The target is an Lrp/AsnC family transcriptional regulator from Bacteria candidate phyla.

Target sequence: MFLEVVGVLQAYVLLKFHKDPKEALPIQEILKELKTIQGVKEAHALFGDIDGIALVEAQTPKLLTAIVQQISSVPGIERTDTRIVVP

Starting minibinder: SSEESEESESESPEEIRQMRILMRIVNRYIAKMEEIEKSGKSDEEKAKEIKEIISDFIDDLVDFLEEGHLSKKTKKRAFAVLNKLIAIYNKLN

Here is the predicted structure of the unmutated complex.
Amino acid sequence: MFLEVVGVLQAYVLLKFHKDPKEALPIQEILKELKTIQGVKEAHALFGDIDGIALVEAQTPKLLTAIVQQISSVPGIERTDTRIVVP
Amino acid sequence: SSEESEESESESPEEIRQMRILMRIVNRYIAKMEEIEKSGKSDEEKAKEIKEIISDFIDDLVDFLEEGHLSKKTKKRAFAVLNKLIAIYNKLN
Repeated sequence: MFLEVVGVLQAYVLLKFHKDPKEALPIQEILKELKTIQGVKEAHALFGDIDGIALVEAQTPKLLTAIVQQISSVPGIERTDTRIVVP
Repeated sequence: SSEESEESESESPEEIRQMRILMRIVNRYIAKMEEIEKSGKSDEEKAKEIKEIISDFIDDLVDFLEEGHLSKKTKKRAFAVLNKLIAIYNKLN
């Protein structure tokens, strides 16, 4: 039990936001929605090639996959790229 | 506004089928958890078994979502259930 908590998976989910006016949403609305997802610890907009980043924690790879799929379905998100943290 | 127009139209046969499949998954796992809650097992054993059931429930929902071709309404409902399950799973340890 204690060891399971220590073994929590961490990942950074790199985000691309829709730029097309028909699908684009205010960045703060996207970030607010991301923060409602269980397992999303932080979410930020970024300048540069990557439009945003979310810090995700999950106890299992199945949960991580589920959280990433949920992130991918948030309106305004065009694409995600998940980078699992190397312990 | 376009979503309001879509909500006023009848659902397609495929959308109805998708929603029925989703509800069958949900009801099956709710029934399993209710059986555990009614058992004479200790609270510790119940929590362990409930966590395993929720893990399987999440697995089936992820598989359902990965099949593709789901309507926007069906996906939204499935993700709402998934979000609640993840919260419960994390509270159980």

Every structure and binding outcome here is computed rather than measured.

What is your verdict on the binder swap F79L: a help, a hindrance, or neither? A predicted hindrance. F79, on the binder's third helix, rests against the target's Q69, Q70 and S73. With leucine, no reliable bound arrangement emerges, perhaps because this design needs the ring's broad surface. The starting design remains the current lead.

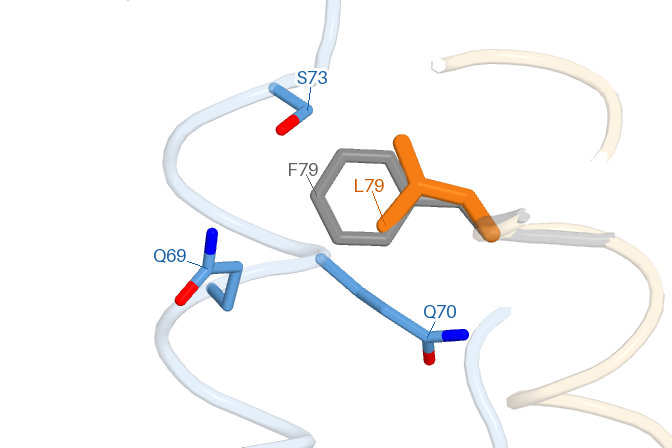
F79L beside target Q69, Q70 and S73, with the old side chain gray, the new one orange and target residues blue. Only one of the repeated predictions is pictured each time, with dashes for its possible hydrogen bonds; the description keeps to bonds found in a majority of the models.

Is the effect of N83Q on affinity positive, negative, or null? Negative, as modelled. N83, on helix 3, hydrogen-bonds to the target's backbone at T36 and Q38 and touches its Q70. Glutamine carries the same amide one carbon farther out, which may spoil that geometry.

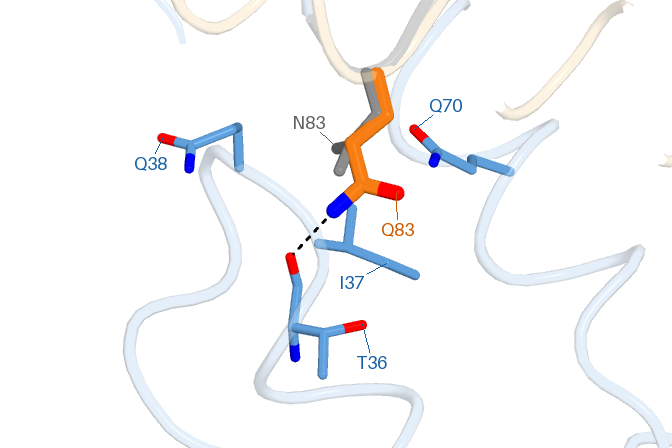
N83Q with target T36, I37, Q38 and Q70.

True or false: G68S/K76R/F79L would cost the binder some binding. True, a loss is predicted. Neither G68, in a binder loop, nor K76, on helix 3, steadily touches the target, so the likeliest cause is F79L, which already hurts alone.

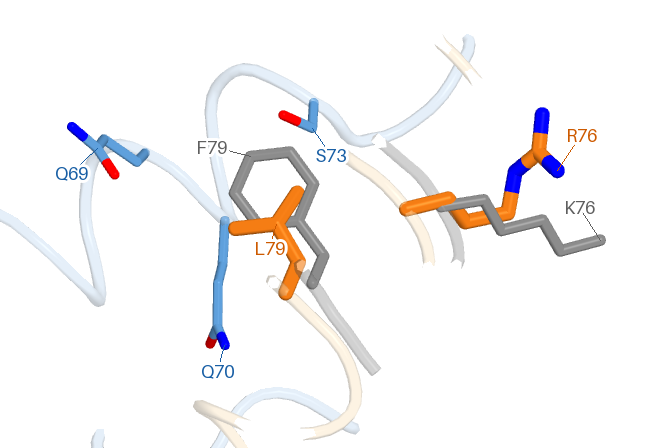
F79L and K76R with target Q69, Q70 and S73.

Does S55V/L82H/A87E reduce binding? Yes, predicted binding falls. Binder S55, on helix 2, has no steady partner, while L82 and A87, on helix 3, meet the target's A66 and Q38 respectively. Polar or charged groups may suit those spots poorly, but this round cannot separate the swaps.

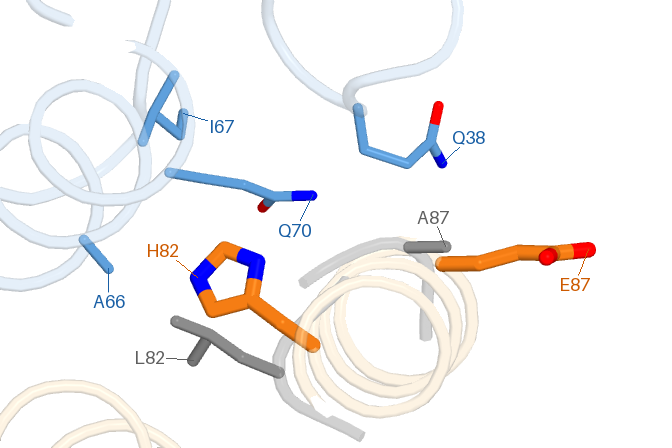
L82H and A87E with target Q38, A66, I67 and Q70.

Does K76R alone make the association less stable? No, computed stability is about the same. Both side chains are positively charged, and neither holds a target contact. The swap is not kept.

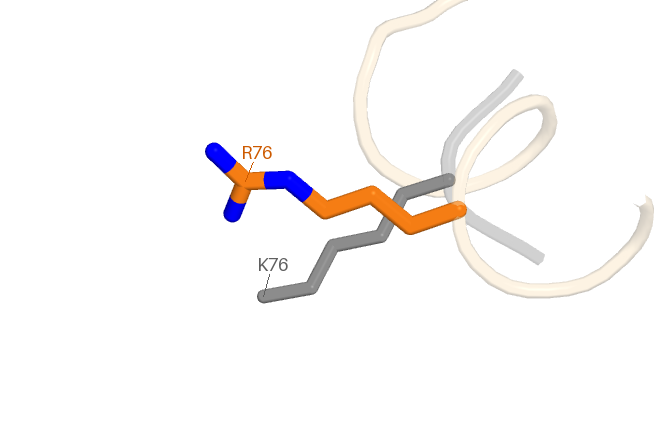
K76R, with no target residue near enough to draw.

Is the N90D variant a poorer binder than the current lead? No, it is predicted to be about equivalent. Near the end of helix 3, N90 only grazes target Q59 and L63. Aspartate gains a hydrogen bond to Q59, while binder N83 loses touch with target Q70. These changes may cancel, and the lead stays.

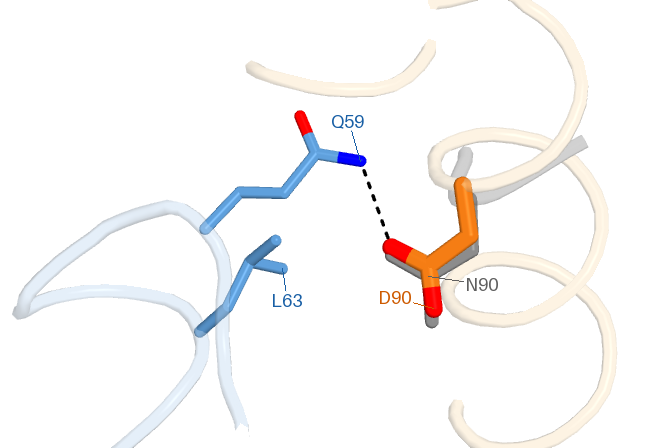
N90D with target Q59 and L63.

Would you call V62W a help, a hindrance, or neither? A hindrance to predicted binding. Binder V62, on helix 2, sits against the target's small A66. The variant finds no convincing placement, suggesting that tryptophan's double ring is too bulky here.

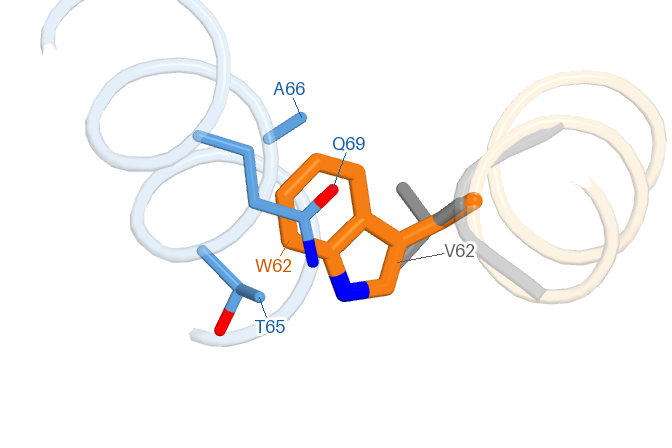
V62W laid onto the earlier design's pose, with target T65, A66 and Q69.

Is the effect of K76R/F79L/I86V positive, negative, or null? Negative for computed affinity. In the lead, I86 on helix 3 touches target Q38 and L63. Valine trims that side chain, but F79L could explain the loss by itself, and K76R alone makes little difference.

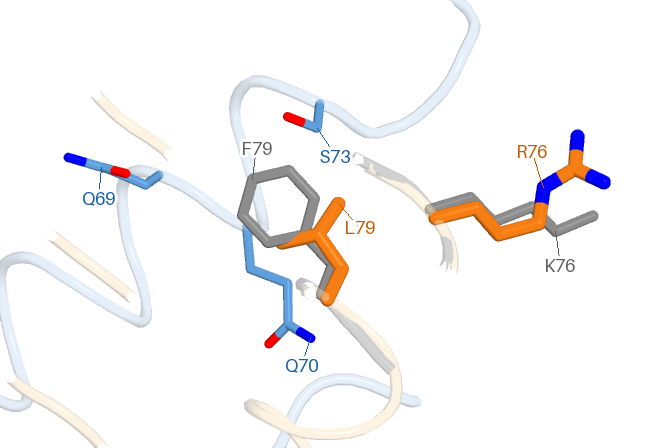
F79L and K76R laid onto the earlier design's pose, with target Q69, Q70 and S73.

True or false: I58V/L82F/N83A gives up some binding. True, according to the prediction. Binder I58, on helix 2, contacts target L63, and binder L82 contacts target A66. Both change size, while alanine removes the amide with which N83 bonds to the target's backbone. This round alone cannot assign the blame.

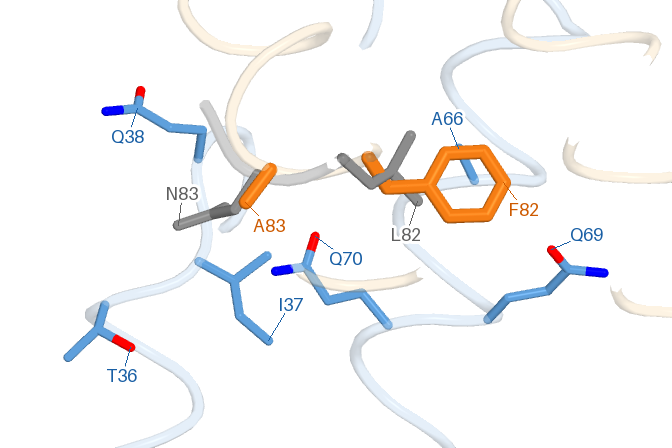
N83A and L82F with target T36, Q38, A66 and Q70.

Does I58V by itself reduce binding? No, it increases predicted binding and becomes the current lead. Valine, one carbon smaller, still reaches target L63, while binder N83 and I86 lose their respective contacts with target Q70 and L63. The contacts do not explain the gain, but the result points to L82F, N83A or both as the previous round's trouble.

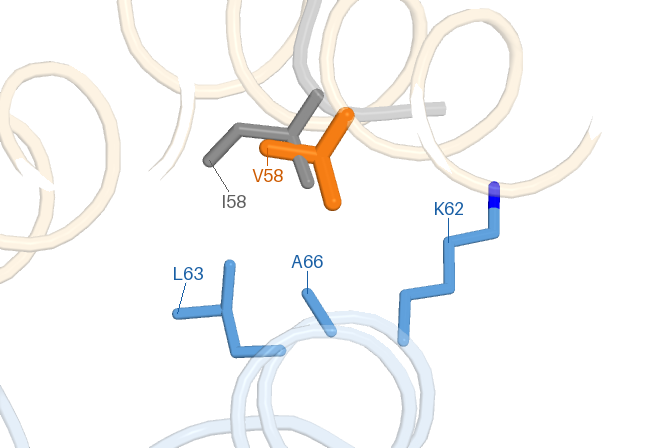
I58V with target K62, L63 and A66.

Does L82A make the complex less stable? Yes, the modelled association weakens. In the current lead, L82 lies against target A66 and Q70. Alanine is probably too short to fill that space, and leucine stays.

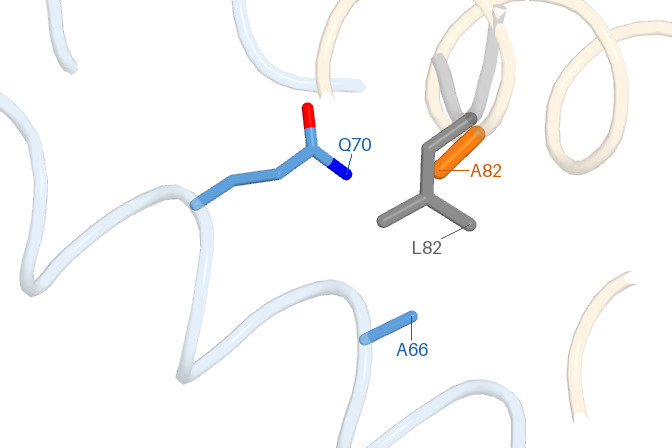
L82A with target A66 and Q70.

Is the V62L variant a poorer binder than the current lead? No, it is predicted to be better, and it takes over. Where valine touches only target A66, leucine spans T65, A66 and Q69. Binder S55 and V58 also pick up target K62, and N83 regains target Q70. Leucine seems to add reach without tryptophan's bulk.

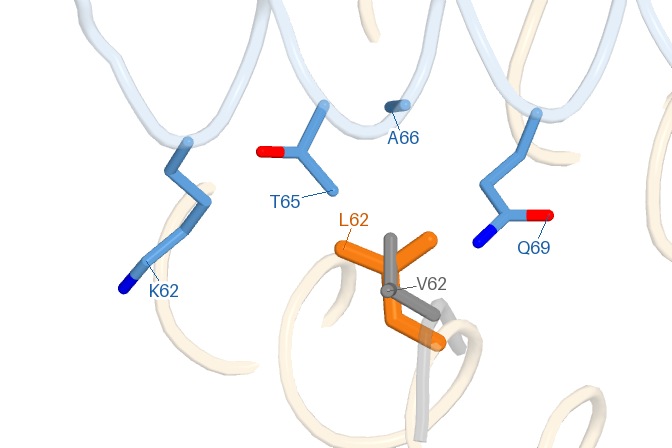
V62L with target K62, T65, A66 and Q69.

What about F79Y: a help, a hindrance, or neither? Neither, really, for predicted binding. Tyrosine keeps the ring's contacts with target Q69, Q70 and S73 and adds a hydrogen bond to Q69. That bond may merely replace one to water. The lead is unchanged.

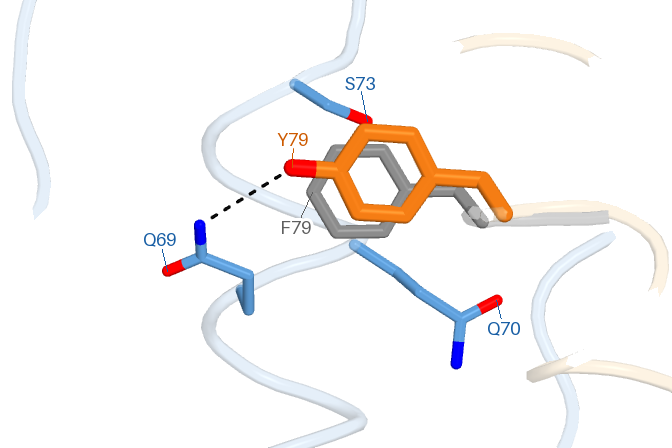
F79Y with target Q69, Q70 and S73.

Is the effect of A47N/G68S/F79L on affinity positive, negative, or null? Positive, as computed, and all three carry forward. Binder positions 47, on helix 2, and 68 have no steady target contact before or after. L79 keeps target Q70 and S73 but gives up Q69, so these contacts leave the gain unexplained. Leucine may be tolerable now because binder L62 covers Q69, though no single swap can take the credit.

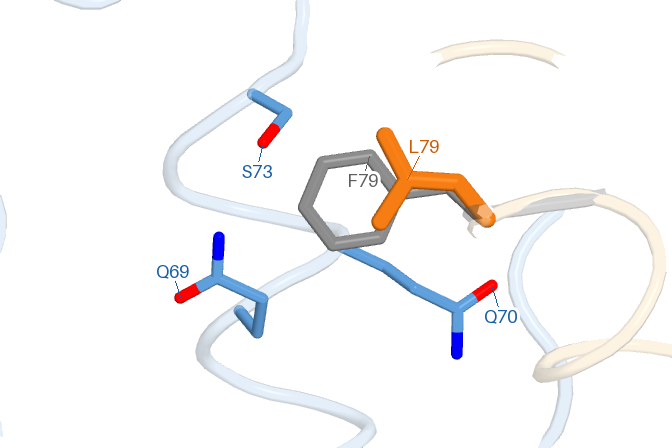
F79L with target Q69, Q70 and S73.

True or false: K75R would cost some binding. True, modelled binding drops, so lysine stays. K75, on helix 3, just brushes target Q69 and S73, and arginine brushes only Q69. With the charge preserved, such faint contacts offer little explanation.

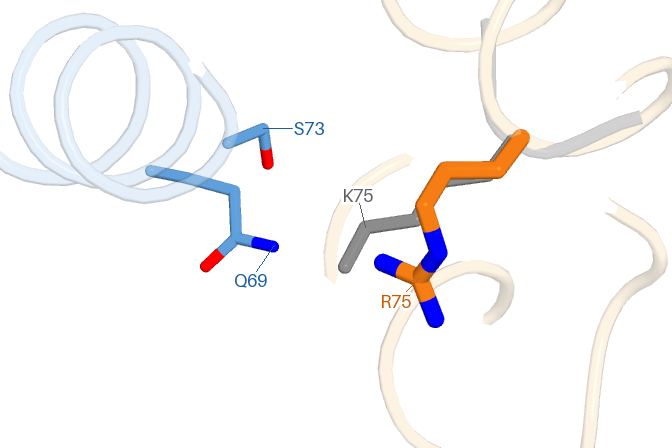
K75R with target Q69 and S73.

Does N27K/S55D/K76R/I86V reduce binding? No, predicted binding rises, making this the current lead. Binder position 55 trades hydrogen bonds to target K62 for packing against it, and aspartate's negative charge plausibly suits that lysine. Position 86 keeps target Q38 and shifts from A66 to I67, while binder L62 also loses A66. Positions 27, on helix 1, and 76 still lack steady contacts. The gain belongs to the group.

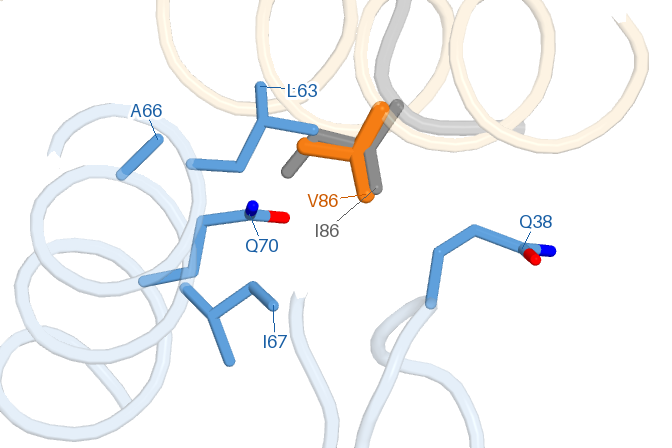
I86V with target Q38, L63, A66, I67 and Q70.

Does D55H/L79A/L82R/Y89A make the association less stable? Yes, far less stable in the prediction, and the swaps are dropped. In the lead, D55 meets target K62, L79 meets Q70 and S73, L82 meets A66 and Q70, and Y89, on helix 3, covers Q59, T60 and L63. Losing a negative charge and two sizeable side chains, while putting arginine against a nonpolar spot, probably undermines several patches together.

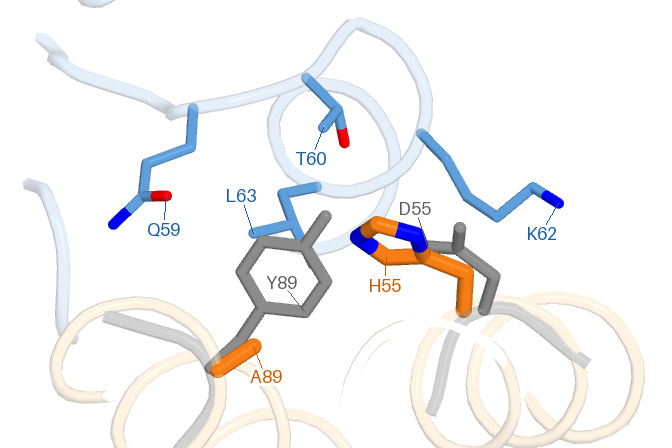
Y89A and D55H laid onto the earlier design's pose, with target Q59, T60, K62 and L63.

The best design overall comes from round 16 and carries N27K/A47N/S55D/I58V/V62L/G68S/K76R/F79L/I86V. It is predicted to bind far better than the start, with a confidently modelled interface.

Final sequence: SSEESEESESESPEEIRQMRILMRIVKRYIAKMEEIEKSGKSDEEKNKEIKEIIDDFVDDLLDFLEESHLSKKTKRRALAVLNKLVAIYNKLN

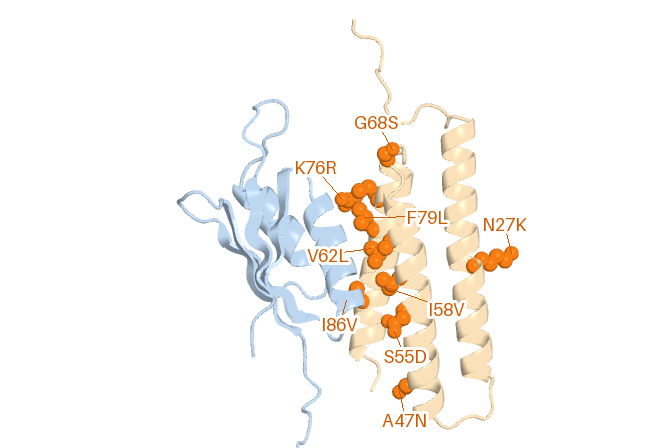
The final complex, with the target pale blue, the binder pale orange and side chains that differ from the start as orange spheres.

The predictions favor a binder that lays moderately sized nonpolar side chains along the target's helix from K62 to S73. On binder helix 2, that means valine at 58 and leucine at 62, each supported by a single swap. Beside them, D55 and D59 meet the target's K62, with D59 forming a salt bridge.

On helix 3, they favor leucine at 82 against target A66 and Q70, and asparagine at 83 bonding to the target's backbone at T36 and Q38. Position 79 accepts phenylalanine or tyrosine, with leucine succeeding only in designs that also carry other swaps, including I58V and V62L. Binder V86 and A87 against target Q38, Y89 across target Q59, T60 and L63, and N90 bonding to Q59 complete the interface, though their individual worth is less certain.

The predictions argue against tryptophan at binder position 62, arginine at 75, alanine at 82 and glutamine at 83. Histidine, phenylalanine and arginine at 82 also deserve caution, although they appear only within losing groups of swaps.